Designing a minibinder against a Stenotrophomonas BLUF domain-containing protein

The binder covers a surface formed by two helices and neighbouring loops of its target, a BLUF domain-containing protein from Stenotrophomonas. Nonpolar side chains lie there among histidines, arginines and an aspartate, and the 78-residue binder meets them with its second and third helices. All structures and effects described here come from computation, not experiment.

Target sequence: MPLCAIAYRSDAADGISVDRLNALVRDASHHNRLAGVTGVLLFDGSRFLQYIEGPEDGIDFVYARLLNATSHLNVAELARGHGGIRRFPYWSMHWIPVEQHKLHAVAVADWTLMEKHRSEAAVVVPAVAQLCELVQPHVQALTGGP

Starting binder: SYLDRVFRELARILERSPSPKAQEFYKLVKIFIRNTDYFKEEGYSEEEIRALKIEALRDLYPQLGGQPEVRRLLEEVL

Computed backbone of the complex, before any changes:
């Protein structure tokens, strides 16, 4: 089965604390691991942007959970696609603090190639590349590099 | 395989549990079982797939180990 990938934007529930956010991500990680789903959650203090990858039935399970969660309001799908390679195998779920303008820039970036045929390994989705740039320092921090 | 039998037995236990949490993890365990071939298609080795199965069971223990049948099953494996 081909890899499914989905990106979402949403509003965070008012007054969400770091402790609540950590608990939500820990809970999501337990579900995502069994679903075969990996991904990342950007948080700018008021909004979320989430990118997840996995088998289609696992993605469907995780997305249904998100739609029923009280932590996410006004959920809007940015893009959905099939094929390609797993971009964020590092985490079942991990959240990253970002500045508002950087989250916005990724949200309005070009996601259109994600919906097209991605049979070729070299296909670049500009929005995903921009997301990867934001995430990359946090991957290096996990490895404990210089 | 032995771990596949463990996951199937876990699914049997969870299916009968009245807990909403157990029913949610029942669905997830079924998704995990169904997608064993997907890991091979992504290029995971047999050793890597075995490690994913063990990691998944370890992750489930703090979530579901309050149920005696689940605790006994997972403690035998882990």
């Amino acid at each position: 089965m081909p890899l499914c990938a989905i990106a979402y934007r949403s509003d965070a529930a008012d007054g969400i604390s770091v402790d609540r956010l950590n608990a939500l991500v820990r809970d999501a990680s337990h579900h995502n691991r069994l679903a075969g789903v990996t991904g990342v959650l950007l948080f700018d203090g008021s909004r979320f942007l989430q990118y997840i990858e996995g088998p289609e039935d696992g993605i469907d399970f995780v997305y249904a959970r998100l739609l029923n969660a009280t932590s996410h309001l006004n959920v809007a799908e940015l893009a959905r696609g099939h094929g390609g390679i797993r971009r964020f195998p590092y985490w079942s779920m991990h959240w990253i603090p970002v500045e508002q303008h950087k989250l916005h820039a990724v949200a309005v970036a070009d996601w259109t190639l994600m919906e097209k045929h991605r049979s070729e390994a070299a296909v670049v989705v500009p929005a995903v590349a921009q997301l990867c740039e934001l995430v990359q320092p946090h991957v290096q921090a996990l490895t404990g590099g210089p | 395989s032995y771990l596949d039998r463990v996951f199937r037995e876990l699914a049997r236990i969870l299916e009968r549990s009245p807990s909403p949490k157990a029913q949610e993890f029942y669905k997830l365990v079924k998704i995990f079982i169904r997608n064993t071939d997907y890991f091979k298609e992504e290029g995971y080795s047999e050793e890597e797939i075995r490690a994913l199965k063990i990691e998944a069971l370890r992750d489930l223990y703090p979530q579901l180990g309050g149920q005696p049948e689940v605790r006994r099953l997972l403690e035998e494996v882990l």

Each mutant is made from the working design, the best binder so far, and compared with it.

Q: Binder F25, in helix 2, rests against target H31 and L34. How does F25W stack up against the working design on predicted binding?

A: Roughly level. Tryptophan keeps both contacts and binder A56 now meets target L34, so a larger ring appears to fit without clear benefit. F25 stays.

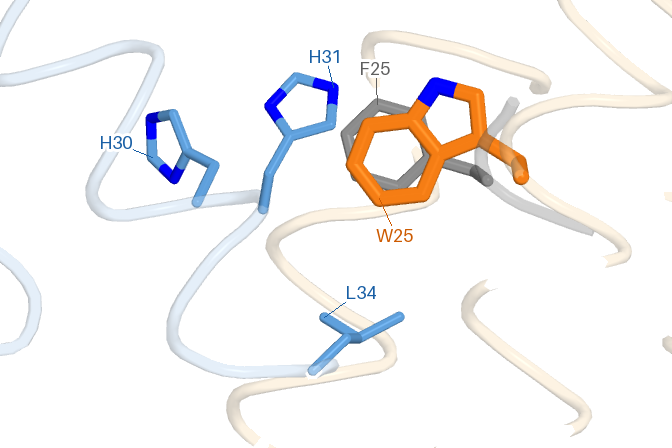
F25W beside target H30, H31 and L34, with the old side chain gray, the new one orange and target residues blue. Each close-up shows one of several predicted models, with close polar atoms joined by dashes; the discussion ignores those that don't recur across predictions.

Q: In binder helix 2, R34 forms a salt bridge with target D57, while N35 hydrogen-bonds to D57 and touches target P55. Is R34Q+N35E predicted to strengthen or weaken binding?

A: To weaken it greatly, and no reliable bound arrangement emerges. Removing a positive charge and adding a negative one beside D57 may cause repulsion, though neither substitution is tested alone.

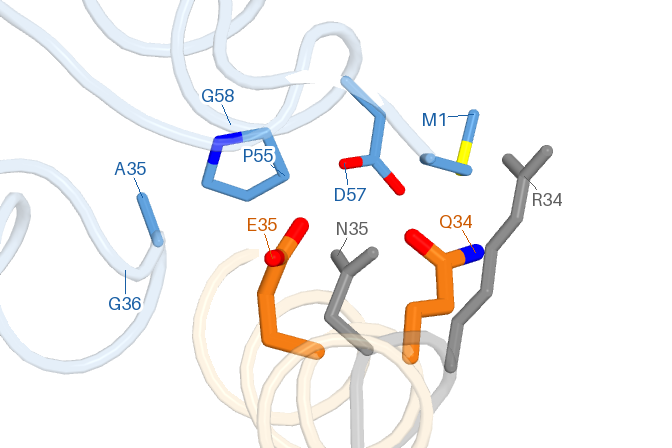
R34Q+N35E laid onto the earlier design's pose, near target P55, D57 and G58.

Q: Is R34H, which replaces only that salt-bridging binder arginine, likely to harm binding?

A: No, it is likely neutral. Histidine only grazes target M1 and D57, suggesting that the salt bridge is dispensable. R34 stays.

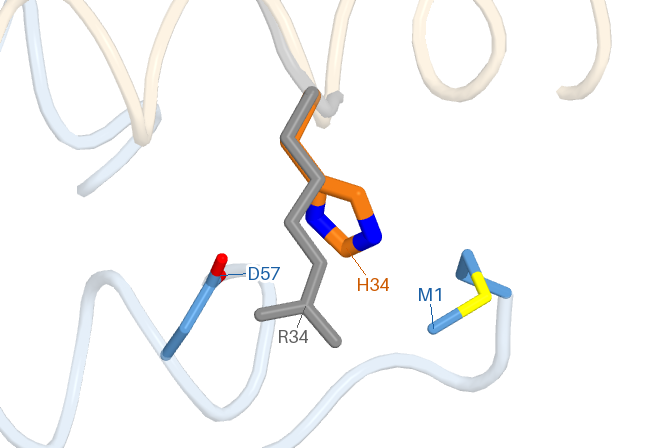
R34H with target M1 and D57.

Q: Binder E24, in helix 2, hydrogen-bonds to target H31, lies against F61 and pairs with R65. Is predicted binding better, worse or the same with E24D?

A: About the same, so E24 stays. The shorter aspartate loses the hydrogen bond but keeps the F61 contact and R65 salt bridge, which may be enough.

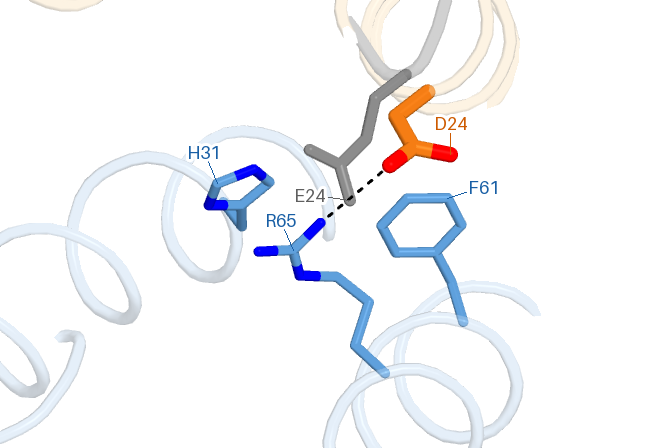
E24D with target H31, F61 and R65.

Q: Binder L28, in helix 2, nestles among target H31, L34, A35 and F61. How does L28W look for binding?

A: Poor: predicted binding deteriorates sharply. The binder cannot be placed with confidence, probably because tryptophan is too bulky for this hollow.

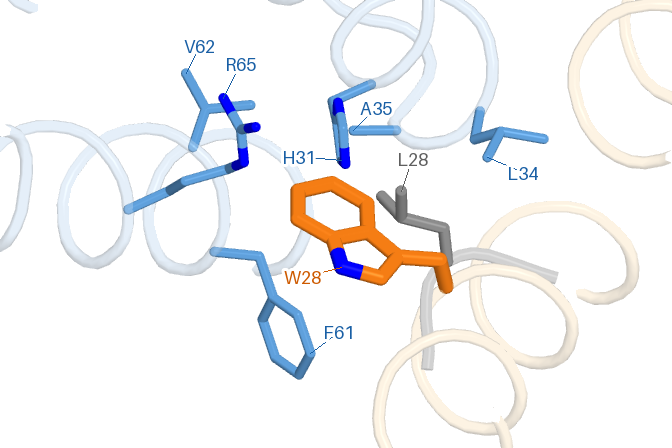
L28W among target H31, L34, A35 and F61.

Q: How does L28F, which puts a smaller aromatic ring in the same hollow, compare with the working design?

A: It is predicted to fall far behind. Phenylalanine keeps leucine's partners and reaches target R65, but binder E24, I31 and Y38 lose contact with target F61, D57 and L3, respectively. The ring plausibly props the helix away from the surface.

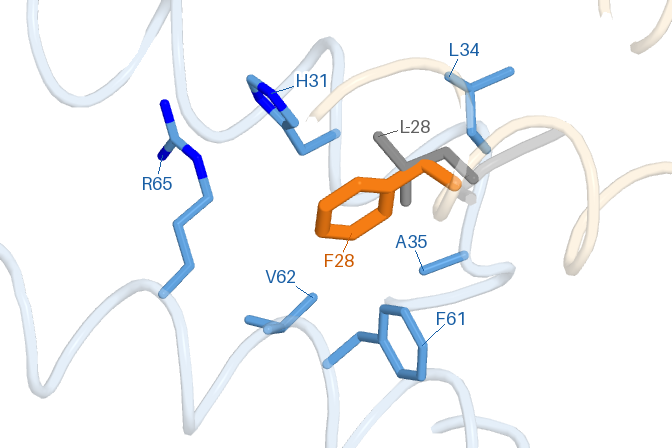
L28F among target H31, L34, A35, F61 and R65.

Q: In binder helix 2, R34 pairs with target D57, and E41 hydrogen-bonds to the backbone of target M1. Is R34L+E41Q expected to strengthen or weaken binding?

A: To weaken it greatly, with no dependable model of the complex. Since histidine is tolerated at binder position 34, the lost salt bridge alone seems an insufficient explanation. Leucine, glutamine or their combination could be responsible.

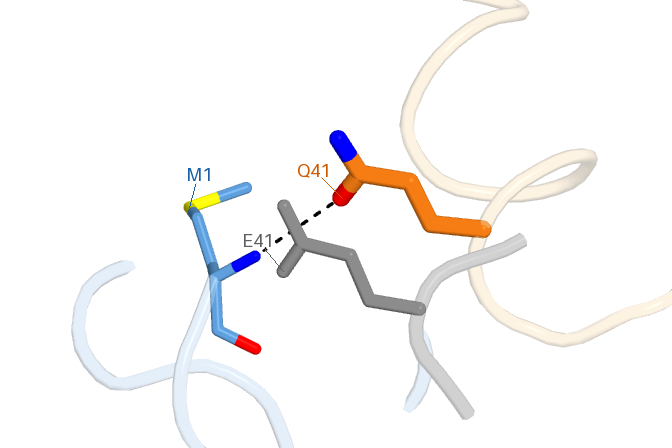
E41Q beside target M1.

Q: Is F25L, which removes the binder ring lying against target H31 and L34, likely to harm binding?

A: No, it is likely neutral, and F25 stays. Leucine makes no lasting contact, binder E24 loses its bond to target H31, and binder N35 lets go of P55 and D57, while binder I31 gains target G58. The contacts do not explain why these losses cost so little.

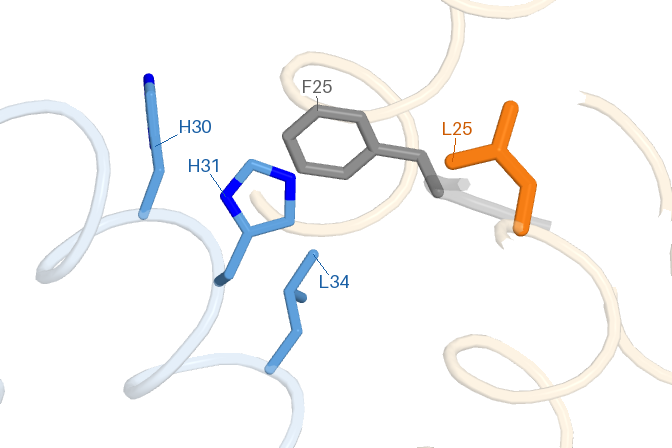
F25L with target H30, H31 and L34.

Q: Binder D59, in helix 3, touches and hydrogen-bonds to target H30 and forms a salt bridge with R33. Is D59S predicted to bind better, worse or the same?

A: Better, and it becomes the working design. Serine still touches H30, bonds to it through the backbone and hydrogen-bonds to R33, while binder A56 gains target L34. The smaller side chain may let helix 3 settle closer.

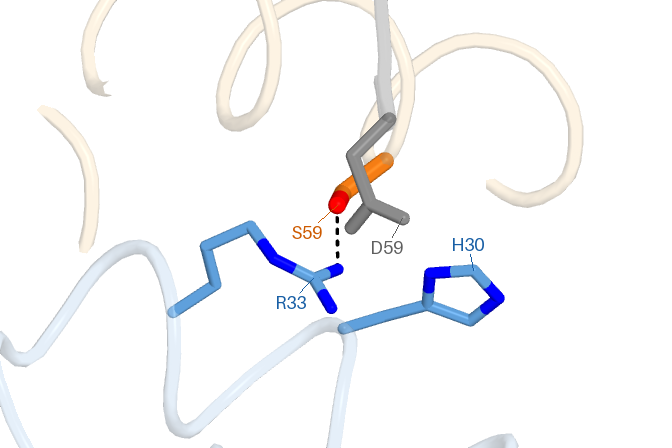
D59S with target H30 and R33.

Q: Near opposite ends of binder helix 2, E24 contacts target H31, F61 and R65, and E42 pairs with target R86. How does E24G+E42Y look for binding?

A: Poor, with a large predicted loss. Glycine merely brushes F61, and tyrosine scarcely reaches target L3. Both salt bridges vanish, as do binder A56's contact with target L34 and binder S59's backbone bond to H30 and bond to R33. Lost charge pairing and glycine's flexibility could both contribute.

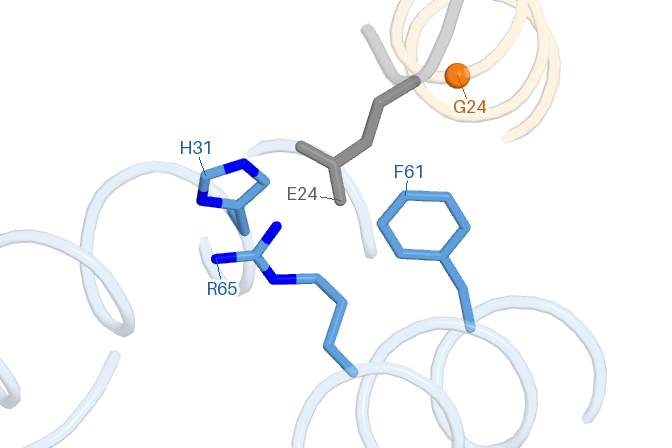
E24G with target H31, F61 and R65.

Q: In binder helix 2, F25 meets target H31 and L34, and Y38 lies against target M1, L3 and P55. How does F25W+Y38F stack up on predicted binding?

A: Ahead, and both substitutions are carried forward. Tryptophan adds target H30 and phenylalanine adds target G54. Broader packing may outweigh the loss of binder E24's bond to H31, and of binder S59's backbone bond and Q63's contact with H30. F25W alone is neutral in the starting design, but Y38F is never isolated, so the credit goes to the pair.

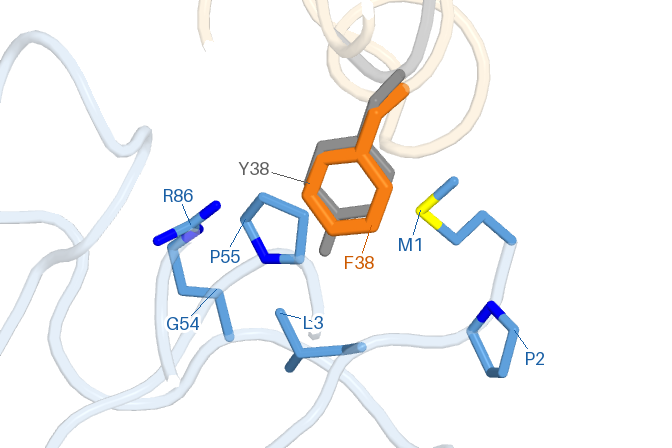
Y38F with target M1, L3, G54 and P55.

Q: Binder G66 sits in a loop, without lasting target contact. Is G66H predicted to strengthen or weaken binding?

A: Neither, and G66 stays. Histidine also finds no partner, probably because the loop is too far away.

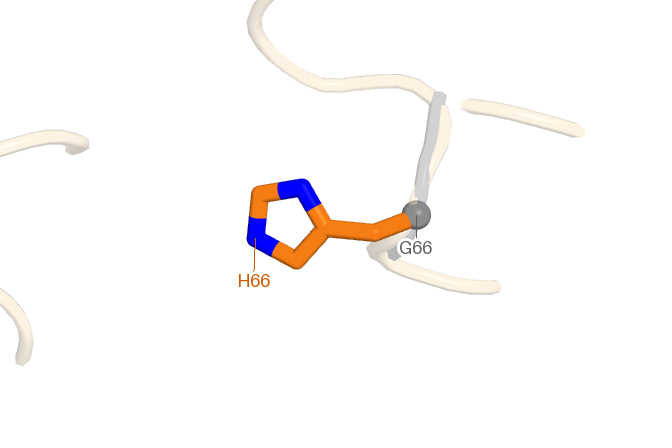
G66H, with no target residue close enough to draw.

Q: Binder I31, in helix 2, sits against target A35, D57 and F61. Is I31K likely to harm binding?

A: Yes, it is likely harmful. Lysine keeps F61 and forms a salt bridge with D57, but leaves A35. Binder N35 trades target P55 and D57 for a bond to the A35 backbone, and binder F39 loses target G36. The new charge pair apparently cannot repay the disturbed packing.

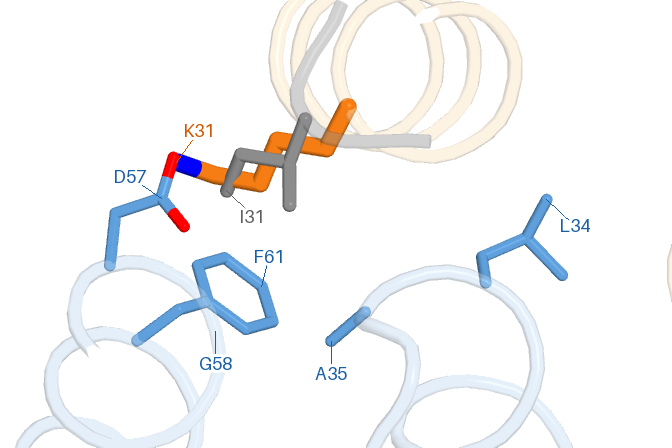
I31K with target A35, D57 and F61.

Q: Binder K27, in helix 2, leans on target F61, while R58, in helix 3, has no regular partner. Is K27V+R58E predicted to bind better, worse or the same?

A: About the same, and neither is kept. Valine still meets F61 and glutamate finds no partner, suggesting that neither positive charge is essential.

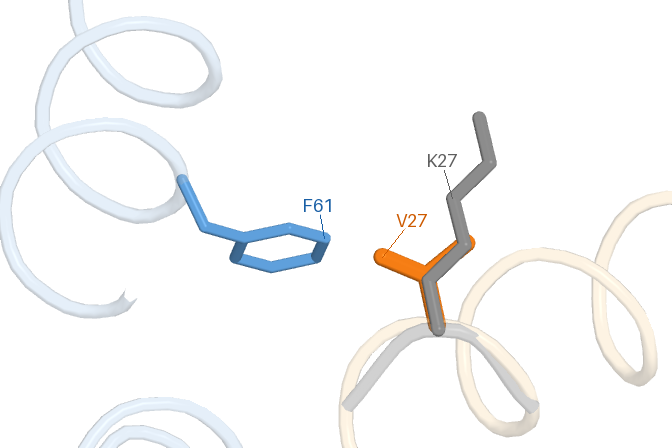
K27V beside target F61.

Q: Binder F39, in helix 2, touches target G36. How does F39Y look for binding?

A: Unremarkable, with predicted binding about unchanged, so the working design stands. Tyrosine only skims target R33, G36 and R86, while binder E42 gains packing against R86. The added hydroxyl seems to offer little.

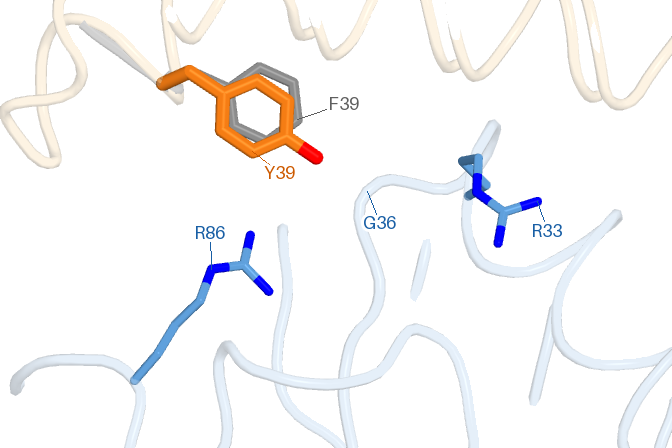
F39Y with target R33, G36 and R86.

Q: Binder F39 touches target G36, while P62, in helix 3, has no lasting contact. How does F39Y+P62E compare with the working design on predicted binding?

A: It comes out ahead, and both are kept. Tyrosine again only skims the target, but E62 lies against and hydrogen-bonds to target H30, which binder Q63 also regains. Since F39Y alone is neutral, P62E probably supplies the gain, through these contacts or by relieving the helix of a proline.

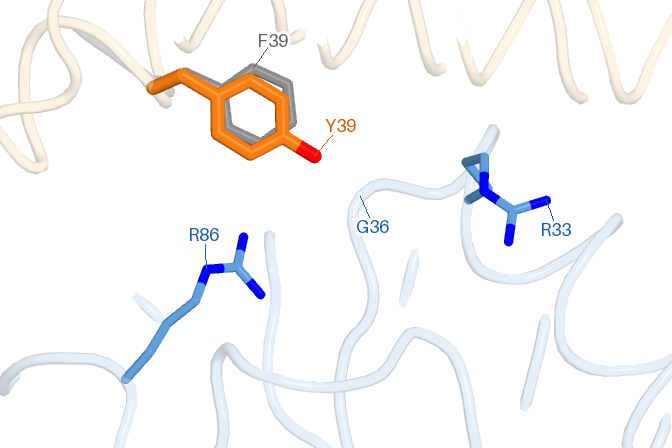
F39Y, from F39Y+P62E, near target R33, G36 and R86.

Q: In binder helix 3, L60 rests on target L34 and E62 bonds to target H30. Is L60F+E62L predicted to strengthen or weaken binding?

A: To weaken it greatly. Phenylalanine keeps L34, but leucine loses H30. Binder A56 and Q63 lose target L34 and H30, respectively, and binder N35 shifts its bond from target D57 to the A35 backbone. Crowding and the lost hydrogen bond to H30 may each play a part.

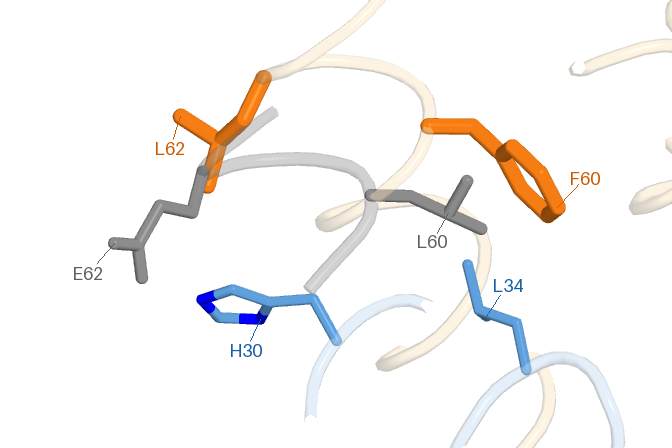
L60F+E62L with target H30 and L34.

The best design overall carries F25W+Y38F+F39Y+D59S+P62E and is predicted to bind far better than the start.

Final binder: SYLDRVFRELARILERSPSPKAQEWYKLVKIFIRNTDFYKEEGYSEEEIRALKIEALRSLYEQLGGQPEVRRLLEEVL

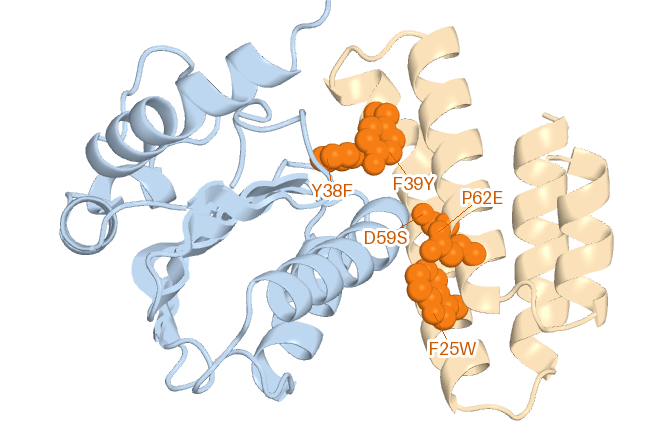
The final complex, with the target pale blue, the binder pale orange and side chains that differ from the start as orange spheres.

The predictions favor a nonpolar core on binder helix 2: leucine at 28 and isoleucine at 31 against target A35 and F61, with F32 against target L34. On either side, binder W25 and F38 together broaden the packing. On helix 3, they favor a small polar serine at 59 and glutamate at 62 facing target H30, with A56 and L60 covering target L34.

At the rim, they favor keeping acidic binder residues at 24 and 42 opposite target R65 and R86, and N35 beside target D57, although the evidence comes largely from paired substitutions. Binder positions 25, 27, 39, 58 and 66 tolerate the alternatives tried. The predictions argue against aromatic bulk at 28 and lysine at 31 and, less certainly, against negative charge beside target D57 or a larger residue at binder position 60.